# Design review of a helical minibinder for PtsN

The binder covers a surface of PtsN made of a largely nonpolar helix face, a neighbouring strand bearing a histidine and a tryptophan, and several loops, with charged residues around the rim. The target is a putative PTS IIA-like nitrogen-regulatory protein from Bacillota, and the 65-residue binder meets it with two helices. All structures and binding outcomes here are computed, and none has been tested by experiment.

Target sequence: MESKSLITEDNILIDFNVSSKEEAIDKLAELLVESGAVLDKPGFLKDIYERESRGFTYAGDYLAIPHGWSKHVVRTAVAVLKTKDPIIWDEKGNLVKLIIMFVIPQGNEIEQGLEKIGQLFSSLGDVEAVKRLLNADTKKEIARLICSYANVKSKF

Starting binder: NKAKIAALKQQISDAAKAGIRAVRQIKKDLGGSDEGIAQIQQVLDDTSAMFPKLYNQILEVQRNQ

Predicted complex (target, then binder):
Amino acid sequence: MESKSLITEDNILIDFNVSSKEEAIDKLAELLVESGAVLDKPGFLKDIYERESRGFTYAGDYLAIPHGWSKHVVRTAVAVLKTKDPIIWDEKGNLVKLIIMFVIPQGNEIEQGLEKIGQLFSSLGDVEAVKRLLNADTKKEIARLICSYANVKSKF
Amino acid sequence: NKAKIAALKQQISDAAKAGIRAVRQIKKDLGGSDEGIAQIQQVLDDTSAMFPKLYNQILEVQRNQ
């Protein structure tokens, strides 16, 4: 039996044309719905935007990490969008090209989800970690890097 | 500056561990009650807010090298 991965190639878009934070979040949510990690897109988006309202998710270095926990999430999962052109992420005018959406179920896997997202942020603090993601040309390499950064086994 | 970056990465790990311990304690004390769910939600919000802040501090150390 093959377990569901934290991220697959189907959850990754490279050089994708979006013009706003809202378009990016909508597309990332769509990927998570299509992969089965999210079951109720409107309810999930409400939860993500409630989290956005409590704190900024711009992380620096053209990186944003929208994240949240929701009863509409059935497993911890990641979707990634690398935009074709930088977009404005917040009212301060911060630009992003790499968006990593990290979602956690609201129930039994909270501890594992916290560990994975904490490990991801810690790994992104390593020299060159974000540059490797920005420079990666394939969905397979991006998936491999994300799994490595979150300390999760990769099928790639 | 390697030592400062390592300390900030440890603070991210410590924040995650503290959040996990808090969630476990709430589950033990309150189980799946409405109050337990609300308290767990507050821990998740507080813990995850620290991650981008600490990461941004790592970037500031890197820029000032």

Changes always refer to the binder, and each variant is made from and compared with the best design so far.

1. L44->F/S48->A/Q62->R is expected to help. On the binder's second helix, L44 reaches target W69 and I110, whereas F44 also meets H67, G68, I104 and L114, plausibly filling the space between strand and helix. A48 gives up serine's hydrogen bond to target H67, while R62 keeps the bond to the G125 backbone and adds contact with V127. All three changes carry forward, with their separate shares unknown.

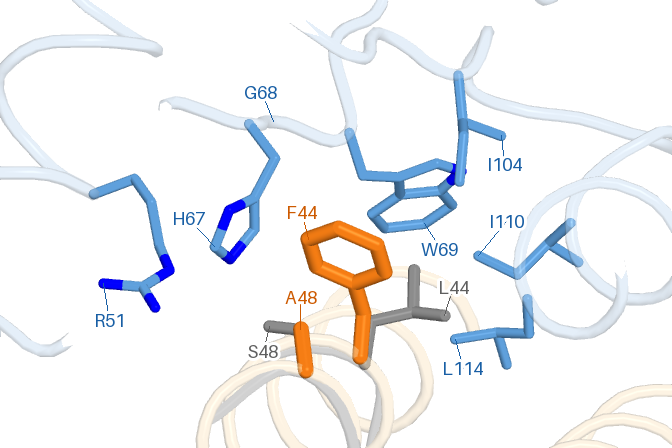
L44->F/S48->A near target H67, W69, I110 and L114, with old side chains gray, new ones orange and target residues blue. In every panel, a dashed line is a polar contact in that particular model; the text follows the consensus of the predictions, so the two can differ.

2. With A16->L/N56->E, predicted affinity is far lower. A16, on the first helix, only grazes target L114, and N56 grazes the target's A59 and G60. The variant cannot be placed reliably on the target, so contacts offer no explanation and neither change can be singled out.

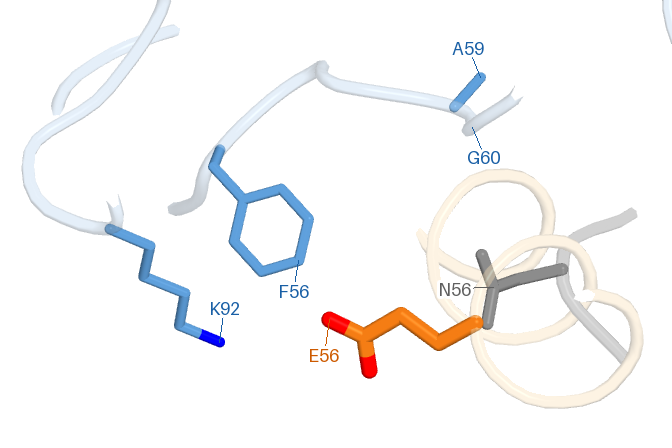
N56->E beside target F56, A59 and G60.

3. T47->Q is predicted to be very harmful. Both side chains touch target L114, but with glutamine, binder I20 and F44 lose that leucine and I37 loses target W69. The longer polar side chain probably disrupts the nonpolar packing around it.

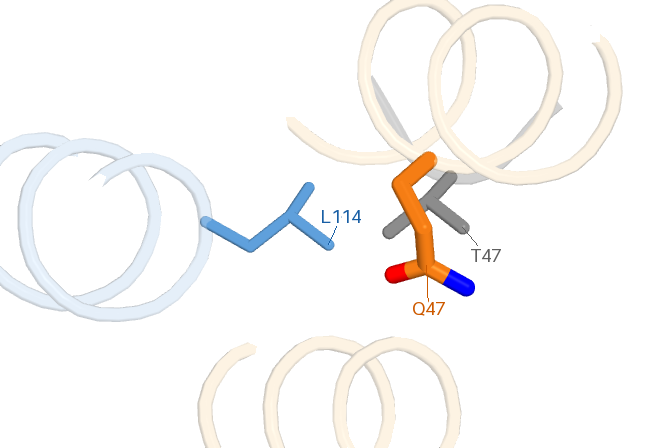
T47->Q beside target L114.

4. K9->E/P52->E is expected to hurt badly. K9 forms a salt bridge with target D126, and glutamate replaces this with a like charge that hardly makes contact. Position 52 leaves target F56 and F121 for a salt bridge with R51 and a hydrogen bond to H67. These new polar bonds apparently fail to repay the losses, though either change could dominate.

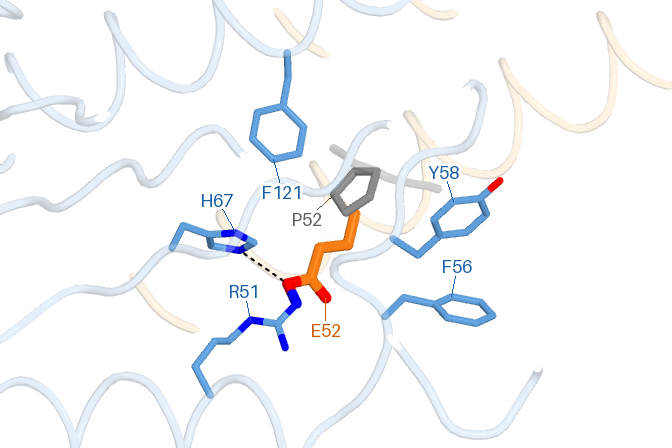
P52->E among target R51, F56, H67 and F121.

5. Predicted affinity drops sharply with Q41->H/F44->L/R62->F. H41 lies against target W69 as glutamine does, but L44 loses H67, G68 and I104, and F62 loses the bond to the G125 backbone. Binder I37 and I40 also part from W69. Removing the ring at 44 is a plausible cause, although it is not tested alone.

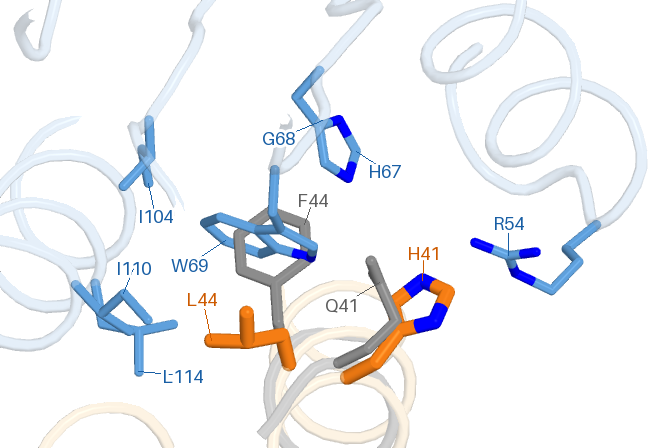
F44->L/Q41->H near target H67, W69, I104 and I110.

6. A48->M/F51->Y is predicted to be helpful. Alanine scarcely reaches target H67, while methionine rests against both H67 and I117, presumably filling empty space. Y51 keeps phenylalanine's contacts with target I117, G118 and F121 and adds a hydrogen bond to the L114 backbone. Both changes join the best design so far.

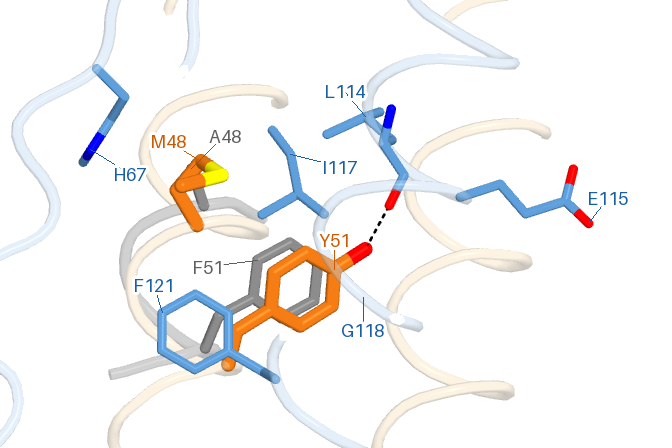
F51->Y/A48->M against target H67, L114, I117 and F121.

7. Predicted affinity is higher with P52->L, which carries forward. Leucine touches target A59 and F121, just as proline does in the best design so far. Binder I12 regains contact with F121, while N56 loses a hydrogen bond to the A59 backbone. The contacts explain little, but replacing a proline inside a helix may steady it while keeping the position nonpolar.

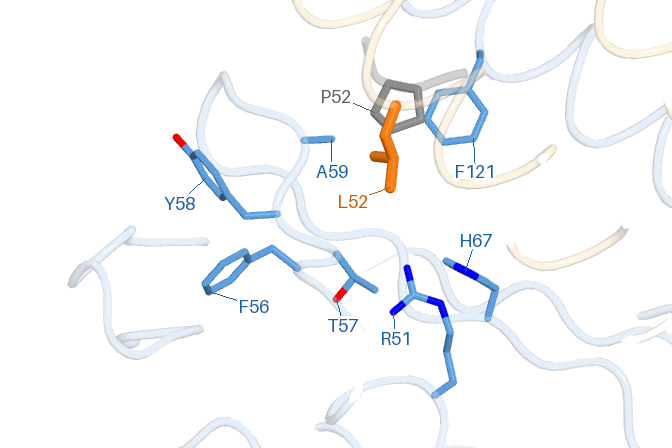
P52->L near target F56, A59 and F121.

8. R24->N/L59->Y/R62->H leaves predicted affinity about the same. N24 loses arginine's salt bridge with target E111. Y59 extends from target G60 to D61, and H62 bonds to the G125 backbone while staying against V127. Gains and losses may cancel, or these edge contacts may matter little. The changes are not kept.

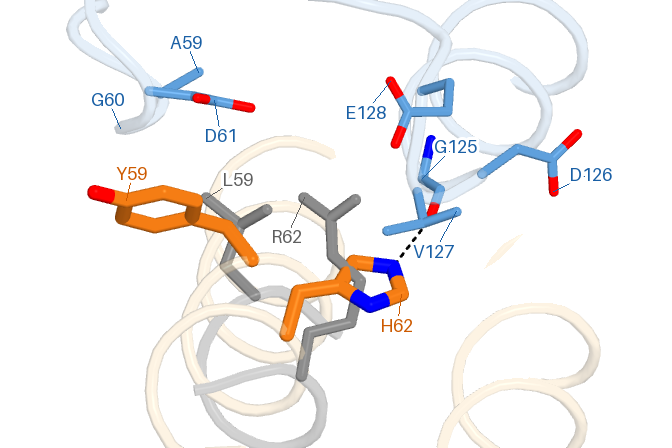
R62->H/L59->Y beside target G60, D61, G125 and V127.

9. L59->Y alone is predicted to be harmless, without a gain that would carry it forward. Tyrosine again adds target D61 to the G60 contact, and binder Y55 and N56 form hydrogen bonds to the same loop. Such bonds may earn little where water competes for them.

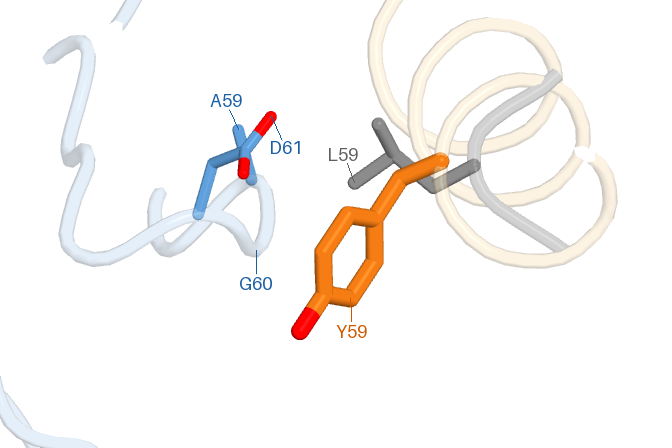
L59->Y beside target A59, G60 and D61.

10. R24->Y/I40->W is expected to hurt. Y24 loses the salt bridge with target E111 and finds no stable partner. W40 keeps target W69 and reaches G107 and I110, but binder F44 loses I110. Since variant 8 tolerates losing that salt bridge, crowding of F44 by the bulky tryptophan is the likelier cause.

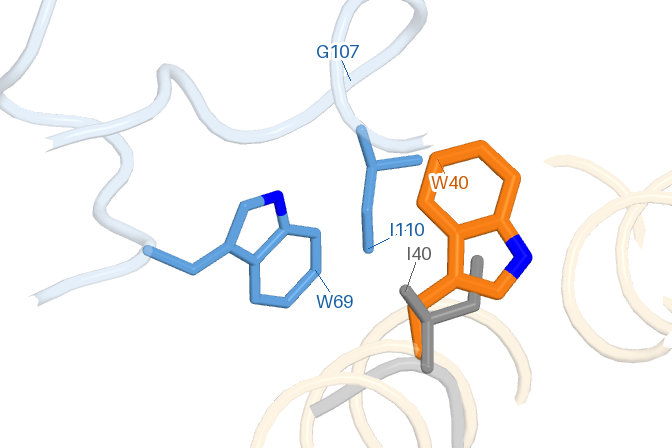
I40->W among target W69, G107 and I110.

11. L59->N makes no appreciable difference to predicted affinity and is set aside. Asparagine gives up leucine's contact with target G60 and only brushes A59 and D61. With both a large ring and a small amide tolerated, position 59 seems to contribute little.

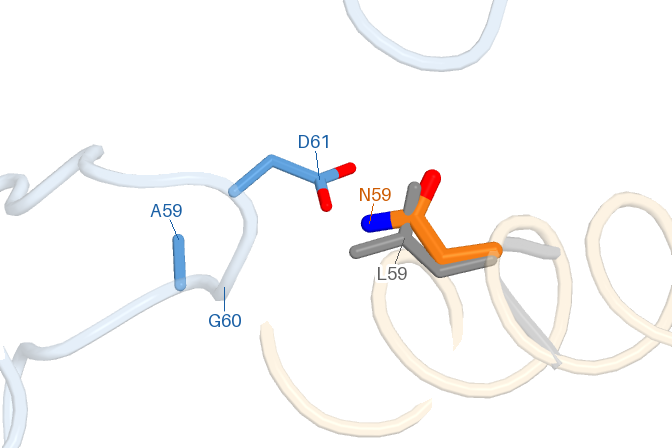
L59->N near target A59, G60 and D61.

12. R62->D is expected to be neutral, so arginine stays. Arginine leans on target V127, while aspartate hardly reaches V127 or G125. Tolerance of a charge reversal suggests that this end of the second helix is peripheral, and that position 62 is unlikely to explain variants 1 and 5.

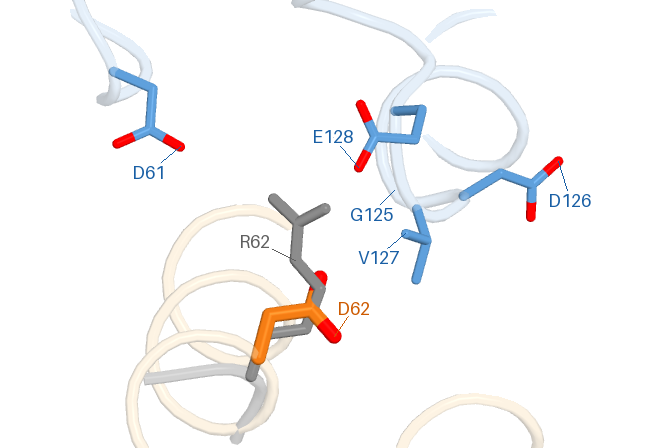
R62->D near target G125, D126 and V127.

13. With I20->V/Y51->F, predicted affinity holds steady, and neither change is adopted. Valine keeps isoleucine's contacts with target E111 and L114. F51 loses the hydrogen bond to the L114 backbone, but its ring still covers I117, G118 and F121. The hydroxyl therefore looks dispensable, which points to M48 as the probable source of the gain in variant 6.

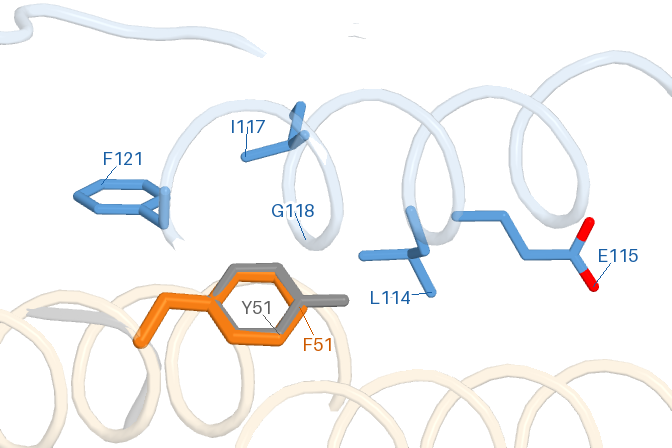
Y51->F against target L114, I117, G118 and F121.

14. I40->K/Y55->M is predicted to be harmful. K40 still touches target W69 but brings a charge to a nonpolar contact. M55 retains target F121, L124 and G125 yet loses A59, so it no longer spans helix and loop as tyrosine does. Either change could account for the decline.

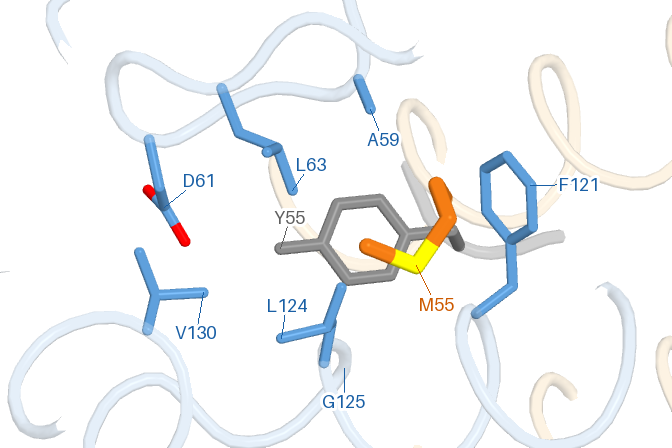
Y55->M among target A59, F121, L124 and G125.

15. R24->I is predicted to be harmless and is not retained. Isoleucine forfeits the salt bridge with target E111 and makes only a glancing contact. This single change supports the reading that the bridge is expendable, perhaps because binder K27 also pairs with E111.

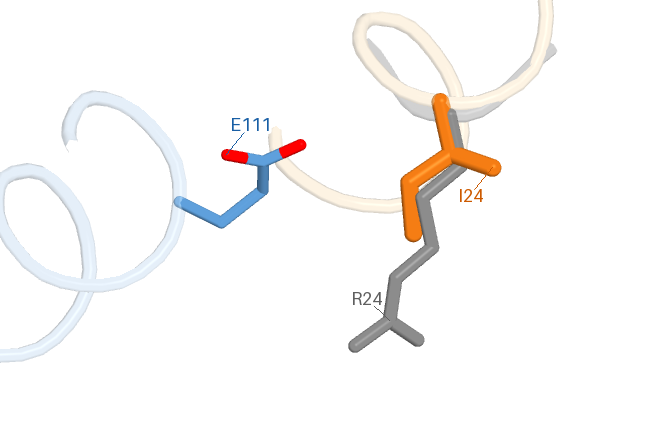
R24->I beside target E111.

16. L52->F/L59->I is expected neither to help nor to hurt, and both leucines stay. F52 keeps target A59 and F121 and adds T57, Y58, I65 and H67, while I59 loses G60. There is room for a ring at 52, but its broader contact brings no evident benefit in this pairing.

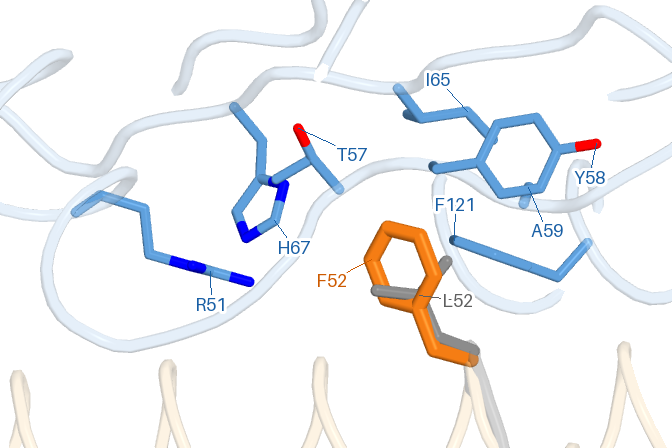
L52->F among target T57, Y58, A59, H67 and F121.

17. Predicted affinity is essentially unchanged by A16->S/I40->M/M48->I, so these changes are left out. S16 stays small and only skims target L114 and E115, and M40 preserves the contact with W69. I48 keeps target H67 and I117 while trading F121 for L114. Positions 40 and 48 appear to accept more than one medium-sized nonpolar side chain.

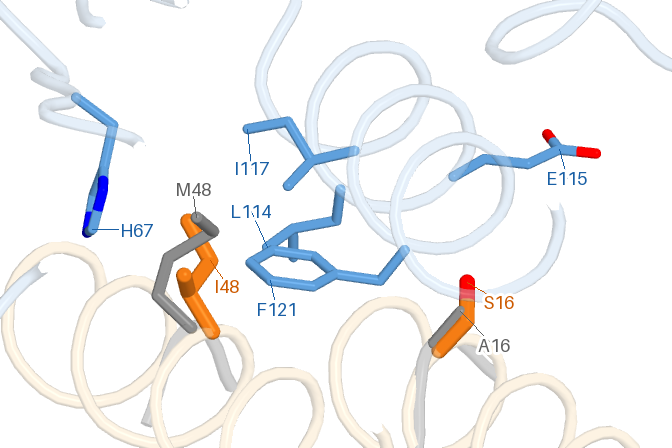
M48->I/A16->S near target H67, L114, I117 and F121.

The best design overall is variant 7, which differs from the start by L44->F/S48->M/F51->Y/P52->L/Q62->R. Its predicted affinity is far higher than the starting binder's, and its interface is modelled with confidence.

Final binder: NKAKIAALKQQISDAAKAGIRAVRQIKKDLGGSDEGIAQIQQVFDDTMAMYLKLYNQILEVRRNQ

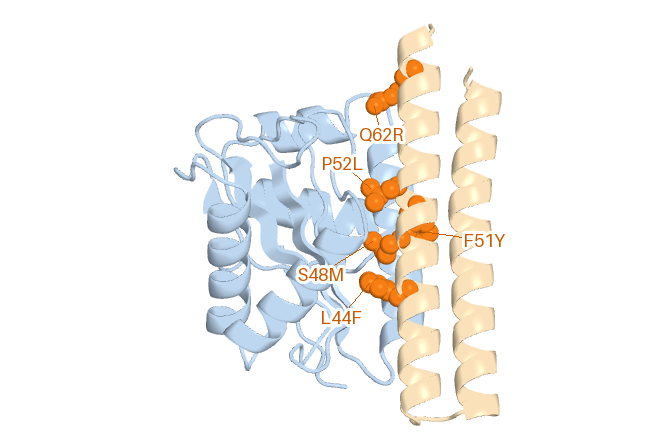
The final complex, with the target pale blue, the binder pale orange and side chains that differ from the start as orange spheres.

The predictions favor a continuous nonpolar face along the binder's second helix. They suggest an aromatic ring at 44 between target W69, I104 and I110, a medium-sized hydrophobic residue at 48 against H67 and I117, and phenylalanine or tyrosine at 51 over G118 and F121. Leucine or phenylalanine suits 52, and isoleucine or methionine suits 40 beside target W69. Threonine is preferred to glutamine at 47, the clearest single warning.

On evidence from combined changes only, the predictions also favor keeping binder Y55, a small residue at 16 and K9 opposite target D126, and avoiding tryptophan or lysine at 40 and glutamate at 52 or 56. Positions 24, 59 and 62 accept varied side chains with little predicted effect, so extra contacts there appear less valuable than a close fit in the nonpolar centre.